Side-chain swaps in a minibinder against a Corynebacterium transcriptional regulator

The target was an HTH-type transcriptional regulator from Corynebacterium vitaeruminis.

Target sequence: MMETQTTPTNRHPNPATVTDSPLPAAFSFNEQDEALPLQDLLGLFHALDSQIRIHIIDLLSQRDHYVFELVEILGSSQPLVSQHLRVLKNSGLIDSSRVGRQVTYRLAQPEVLPLIATARNILRSINEQRKEV

Starting binder sequence: SDEDEDEEEARENRRLLRELMRKAKKLRKKVRNDPNKLAIAEEILRELDKLEKAEDANSDDYSAELSYLWYLYFKLKKQVQ

A model of the two together, with the target as the first chain:
Amino acid sequence: MMETQTTPTNRHPNPATVTDSPLPAAFSFNEQDEALPLQDLLGLFHALDSQIRIHIIDLLSQRDHYVFELVEILGSSQPLVSQHLRVLKNSGLIDSSRVGRQVTYRLAQPEVLPLIATARNILRSINEQRKEV
Amino acid sequence: SDEDEDEEEARENRRLLRELMRKAKKLRKKVRNDPNKLAIAEEILRELDKLEKAEDANSDDYSAELSYLWYLYFKLKKQVQ
Repeated sequence: MMETQTTPTNRHPNPATVTDSPLPAAFSFNEQDEALPLQDLLGLFHALDSQIRIHIIDLLSQRDHYVFELVEILGSSQPLVSQHLRVLKNSGLIDSSRVGRQVTYRLAQPEVLPLIATARNILRSINEQRKEV
Repeated sequence: SDEDEDEEEARENRRLLRELMRKAKKLRKKVRNDPNKLAIAEEILRELDKLEKAEDANSDDYSAELSYLWYLYFKLKKQVQ
């Protein structure tokens, strides 16, 4: 009996948007991974769910910044910028140091950059799939 | 330990706050005849007064705001010569 579950499907990603590299090992929820609870993963994504915080990450990917530089570049108030810096620091993505009377921030986890890039590739694939449907 | 590092950070921030308070008061006196510069010095002092009353001198928010107020002070002082 031939299974006709074959939908000729436009659901496949457009080949032009899929990398030729081997896919990384599949993520799976593993109850044995007690060091990486799901809530911490959700906290990481929460930290990224902000246009200003993505901008801060981009700035810090280029070099360390003093607080005053971030305030001036972002065009936001110091209390608002500090609130965003706190969210990023509590997530572990950035860190701070005292330099004399000033505080600098640095990108503590540069692997967040390929994470964001991968998220953009996923969005591109979703958008290409929607065009084909 | 984390408790010792927090205490040291709070102590350093209180020291830096007191130092900036003294310096900003002197600068306010120097600029009292320039309304624009006086307004900046008064803002620095208002924000320092708020920080002095804050309960958590070892917090990232405290350190970041104090750092920004030091930046404003030096920026103003450079204009006064």

All structures and effects on binding described here were computed, and none was tested by experiment.

The first variant, A64I in the binder's third helix, made for an essentially unchanged binder in the prediction. The alanine had only grazed target V67, Q78, S82 and Y105. Isoleucine settled against V67, S82 and Y105, and binder D61 gained a hydrogen bond to target S82. Filling this space with hydrocarbon was apparently not enough, and the starting design remained the parent sequence.

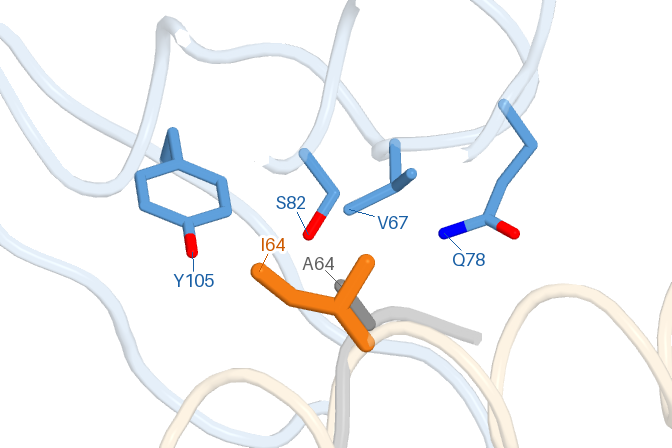
A64I beside target V67, Q78, S82 and Y105, with the old side chain gray, the new one orange and target residues blue, as in all the close-ups. Dashes in these pictures mark polar contacts in a single prediction; the text follows the consensus of the predictions, so the two can differ.

For A64D, the computed verdict was strongly beneficial. Aspartate lay against the same three target residues as isoleucine had, but it also hydrogen-bonded to S82 and Y105. Both carry hydroxyl groups that can donate to a carboxylate, which probably explained why a polar side chain achieved what nonpolar bulk had not. This variant became the parent sequence.

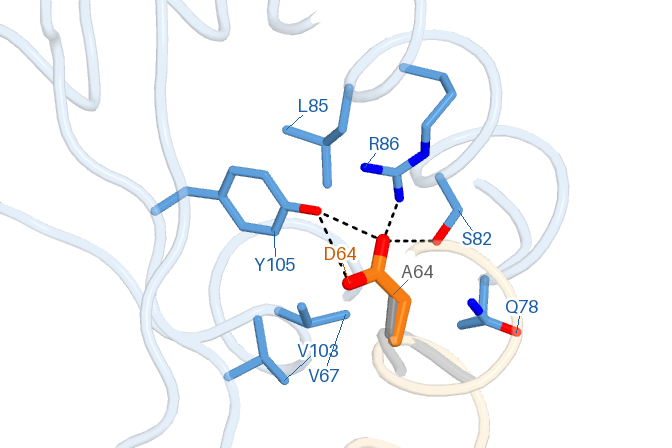
A64D among target residues including V67, S82, R86 and Y105.

S67A, one turn along the same helix, badly hurt predicted binding. The serine had rested against target Q102 and V103, with a backbone hydrogen bond to Q102. With alanine, the binder could no longer be placed reliably on the target. The swap removed only a hydroxyl, suggesting that this small polar group helped seat the helix against the target's strand.

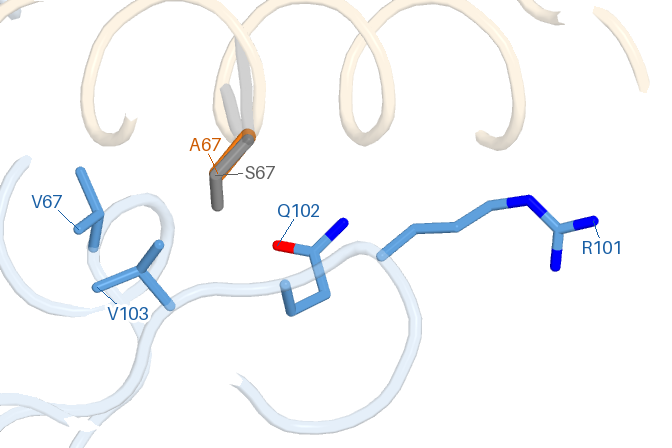
S67A overlaid on the parent's pose, near target V67, R101, Q102 and V103.

Under N58Q, expected affinity went down sharply. Binder N58 sat in a loop and had no persistent contact with the target, yet lengthening it by one methylene left the binding arrangement uncertain. The contacts did not explain this result.

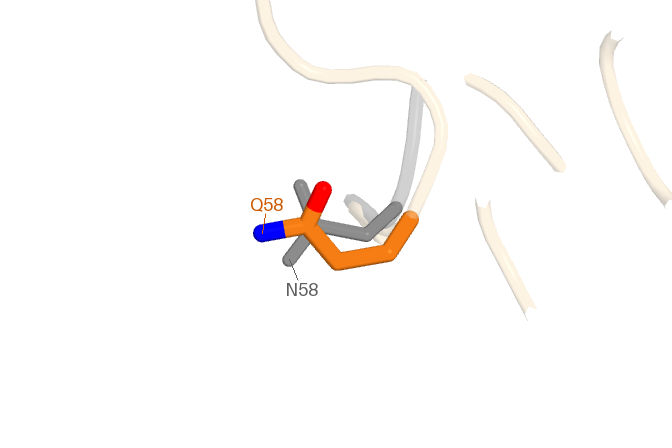
N58Q overlaid on the parent's pose, with no target residue near enough to draw.

Together, D61T and S63E in helix 3 made for a worse predicted binder. Threonine gave up the aspartate's salt bridge to target R86 and only brushed S82. Binder S63 had been at the fringe of target R98 and V103, whereas glutamate formed a salt bridge with R98. Meanwhile, binder E9 and E12 lost their contacts with that arginine, so the new bridge may simply have displaced existing partners. Neither swap could be blamed individually.

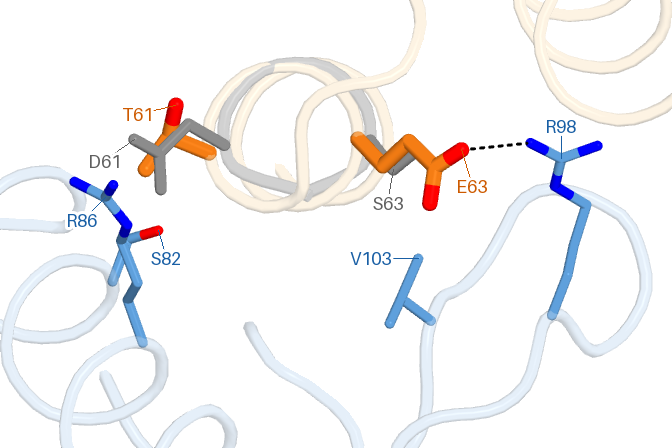
D61T and S63E with target S82, R86, R98 and V103.

The modeled verdict on D60P was strongly detrimental. In helix 3, D60 had leaned against target K89 and formed a salt bridge with it, while the proline variant yielded no dependable complex. Proline both removes the charge and restricts the backbone, and either could have been responsible.

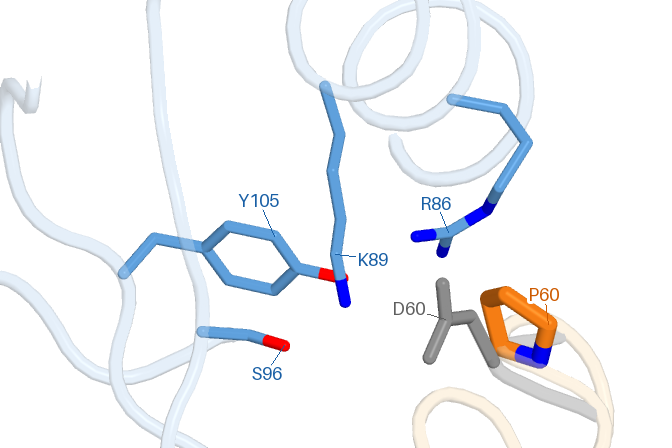
D60P overlaid on the parent's pose, near target R86, K89, S96 and Y105.

Binding was next evaluated for E9D in helix 1, which was predicted to hurt it severely. The glutamate had formed a salt bridge with target R98, and with aspartate the binder had no convincing placement. Since the charge was preserved, shorter reach or aspartate's weaker preference for helices seemed the likelier cause.

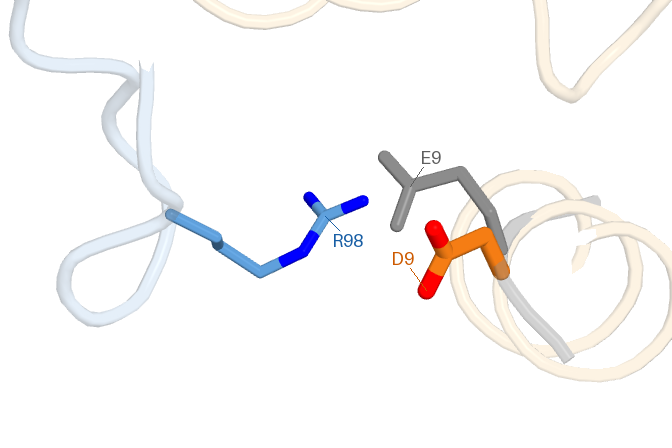
E9D overlaid on the parent's pose, with target R98.

With D64A and E65K combined, computed affinity fell steeply. No trustworthy pose emerged to show new contacts. Alanine could not supply the hydrogen bonds from D64 to target S82 and Y105, while lysine reversed the charge of a helix 3 residue that had lain against target Q78. Undoing A64D might have been enough to cause the drop, leaving the lysine's effect unknown.

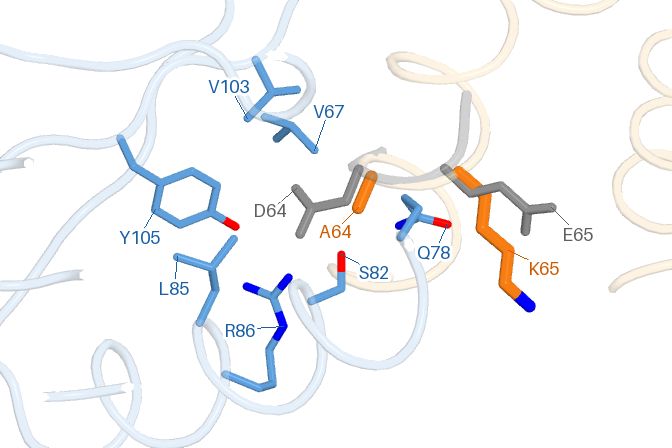
D64A and E65K overlaid on the parent's pose, near target residues including V67, Q78, S82 and Y105.

The pair E65L and F74D, both in helix 3, made for a better binder in the prediction. Leucine kept the contact with target Q78. At binder position 74, a ring resting against target R101 gave way to a salt bridge with that loop residue. Binder E19 lost its own bridge to R101, binder L16 came into contact with the arginine, and binder D61 gained a hydrogen bond to target S82.

An acid at 74 may have been a better-placed partner for the arginine, and leucine may have steadied the helix, but the benefit could not be divided between them. Both swaps joined D64 in the new parent sequence.

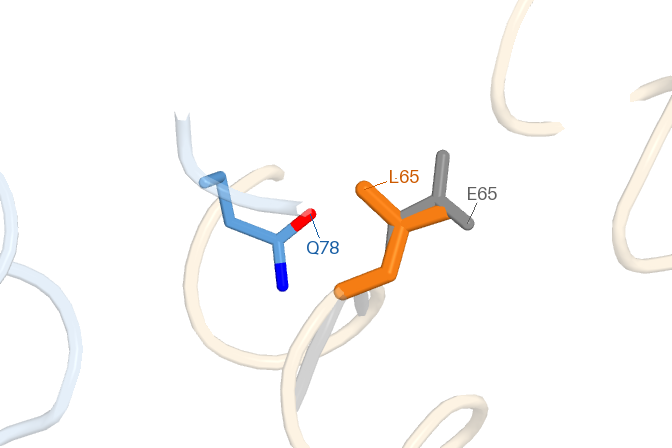
E65L beside target Q78.

For Y71L in helix 3, the predicted verdict was heavily detrimental. The tyrosine had lain against target F68 and E72 and hydrogen-bonded to E72. Leucine instead touched target Y66, F68 and Q102. Binder L72 and K75 also met target F68, and K75 formed a salt bridge with target E72, but binder S67 lost its backbone hydrogen bond to target Q102. The added contacts apparently could not make up for the tyrosine and the lost hydrogen bonds.

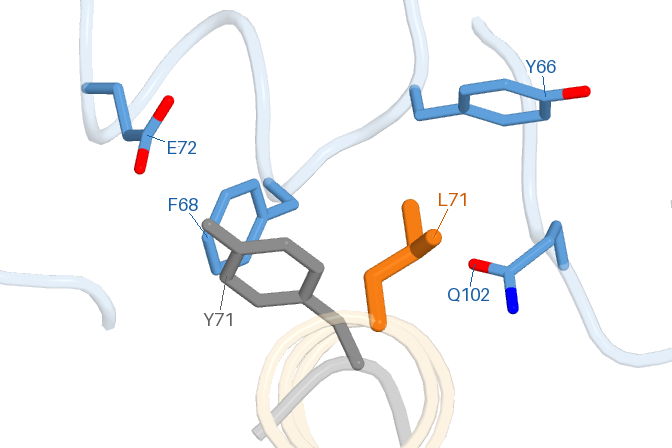
Y71L with target Y66, F68, E72 and Q102.

Combining D64V with Y71K greatly hurt modeled binding and left the binder's position unresolved. Valine had no way to reproduce the aspartate's hydrogen bonds to target S82 and Y105. Lysine could in principle have paired with target E72, but it offered no ring for target F68. With two sites altered at once, the share of each was unclear.

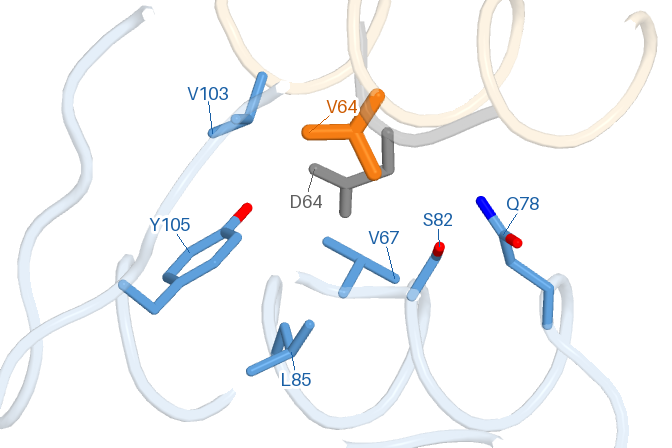
D64V among target residues including V67, S82 and Y105.

Under E9L plus L65Y, predicted affinity went down. Leucine at 9 lost the salt bridge to target R98 and found no lasting contact in its place, while tyrosine at 65 merely kept the contact with target Q78. Binder E12, L16 and D61 also lost their respective interactions with target R98, R101 and S82. This suggested a looser hold by helix 1, although the bulkier residue at 65 could have contributed.

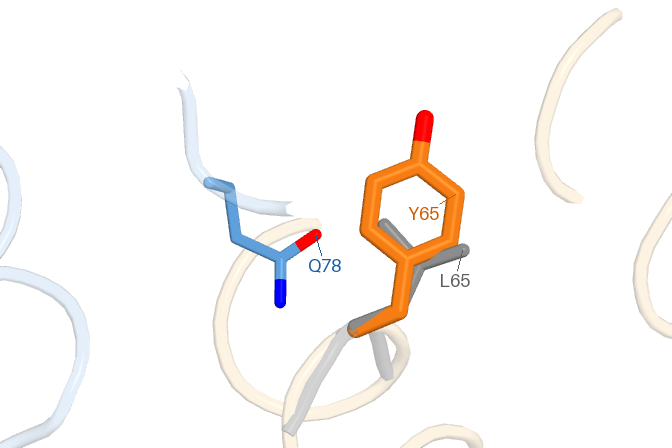
L65Y beside target Q78.

Y71D was predicted to make a worse binder. Aspartate still touched target F68, but it put a negative charge near target E72, where tyrosine had offered a hydrogen bond. Binder K75 gained a salt bridge to E72, perhaps softening the repulsion, and the backbone hydrogen bond between binder S67 and target Q102 disappeared again.

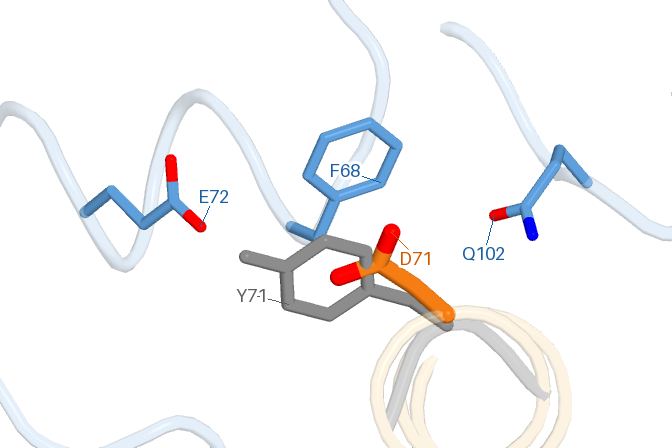
Y71D with target F68, E72 and Q102.

The computed verdict on Y71I was detrimental. Like leucine, isoleucine met target Y66, F68 and Q102, brought binder L72 and K75 against F68, and cost binder S67 its backbone hydrogen bond. All three single replacements lost that bond and the tyrosine's bond to target E72, suggesting that the ring and its hydroxyl helped position the helix. The contacts did not reveal why leucine fared worst.

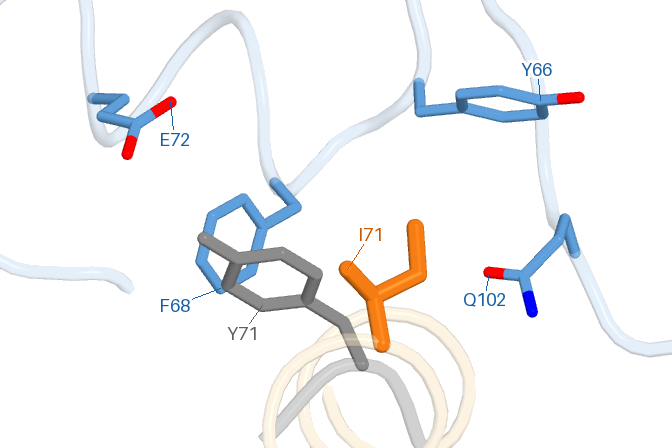
Y71I with target Y66, F68, E72 and Q102.

D61N and D64Q were evaluated together and hurt predicted binding badly. Asparagine at 61 lost the hydrogen bond to target S82 and the salt bridge to target R86, which it now only skimmed. Glutamine at 64 still touched and hydrogen-bonded to target S82 and Y105, but no longer lay against V67. The pair also removed two negative charges from this part of the interface.

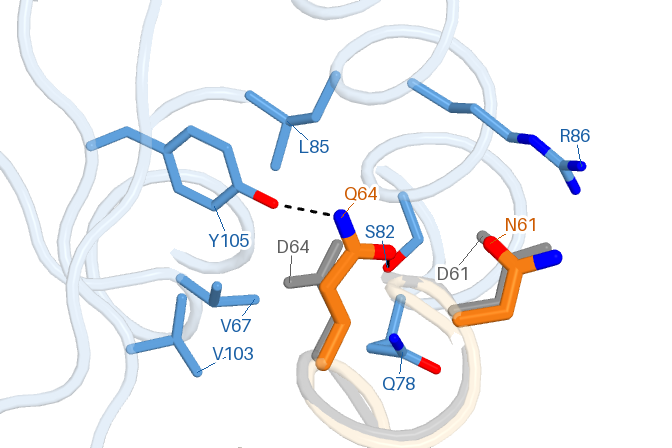
D61N and D64Q near target residues including V67, S82, R86 and Y105.

Under D61N alone, expected affinity held roughly steady, and the parent sequence was kept. Asparagine retained the hydrogen bond to target S82 while giving up the salt bridge to R86, so that bridge looked dispensable. This pointed to D64Q as the source of the previous drop, at least alongside N61. Hydrogen bonding from position 64 was apparently insufficient without aspartate's charge, its shorter length, or both.

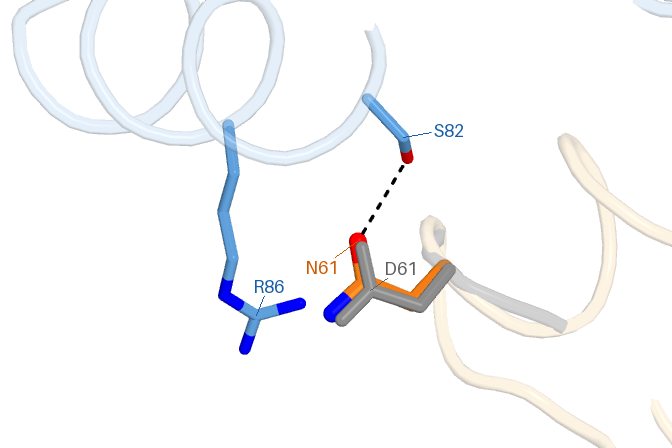
D61N with target S82 and R86.

On its own, D64A made for a far worse binder in the model. Alanine returned to glancing contact with target V67, Q78, S82 and Y105, and both hydrogen bonds vanished. Binder D61 gained some packing against target R86, which did not compensate. The aspartate evidently still mattered with L65 and D74 present.

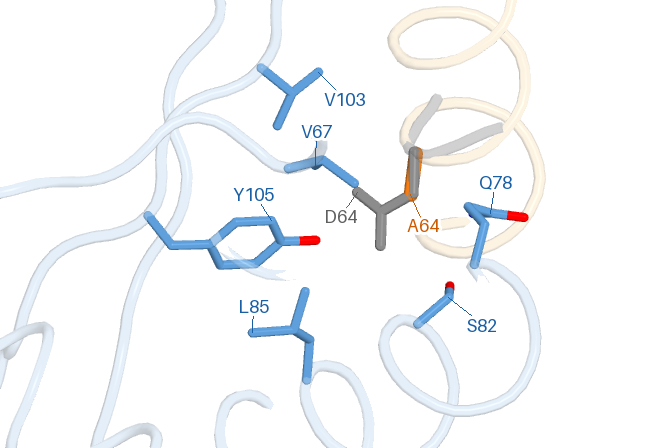
D64A near target residues including V67, Q78, S82 and Y105.

For D64A with D74F, the predicted verdict was strongly detrimental. Position 64 again lost its hydrogen bonds to target S82 and Y105. Phenylalanine at 74 went back to resting against target R101, and binder E19 recovered its salt bridge to that arginine. Because D64A alone had already caused a large drop, this variant could not establish what D74 was worth.

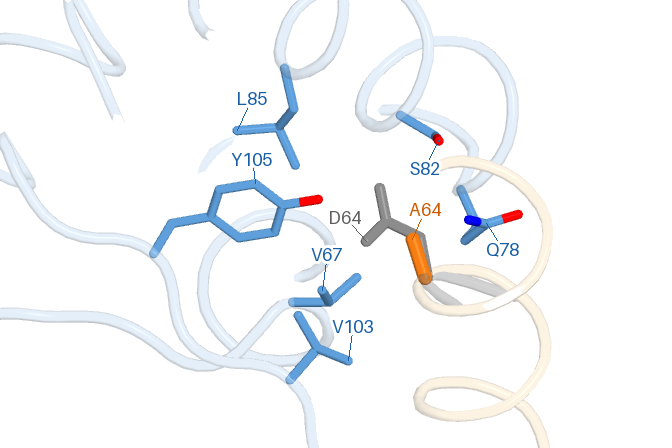
The D64A site of the D64A and D74F variant, near target V67, Q78, S82 and Y105.

The best design overall carried A64D, E65L and F74D. It was predicted to bind far better than the starting design, and its interface was modeled with confidence.

Final binder sequence: SDEDEDEEEARENRRLLRELMRKAKKLRKKVRNDPNKLAIAEEILRELDKLEKAEDANSDDYSDLLSYLWYLYDKLKKQVQ

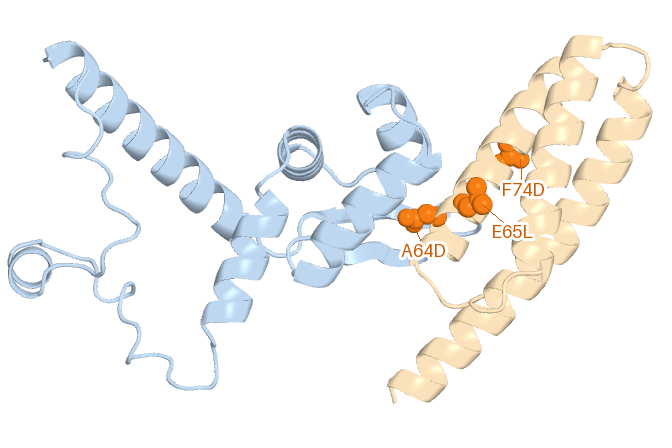
The whole final complex, with the target pale blue, the binder pale orange and the side chains that differ from the start as orange spheres.

Against this target, the predictions most clearly favored aspartate at binder position 64, fitted against target V67 and hydrogen-bonded to S82 and Y105. Along the same helix, they favored serine at 67 against target Q102 and V103, and tyrosine at 71 spanning target F68 and E72. Leucine at 65 by target Q78 and aspartate at 74 by target R101 were favored as a pair. Binder Y68 lay against target F68, V71 and Q78, and binder W70 against target R101, but neither was varied.

The predictions also favored keeping glutamate at binder position 9 for target R98, and aspartate at 60 for target K89, although proline was the only alternative tried at 60. Position 61 accepted either aspartate or asparagine, each hydrogen-bonded to target S82. The binder swaps to avoid, by these estimates, were alanine at 64 or 67, aliphatic residues or aspartate at 71, and proline at 60. Even conservative swaps called for caution: E9D, N58Q and, alongside D61N, D64Q all carried large predicted costs.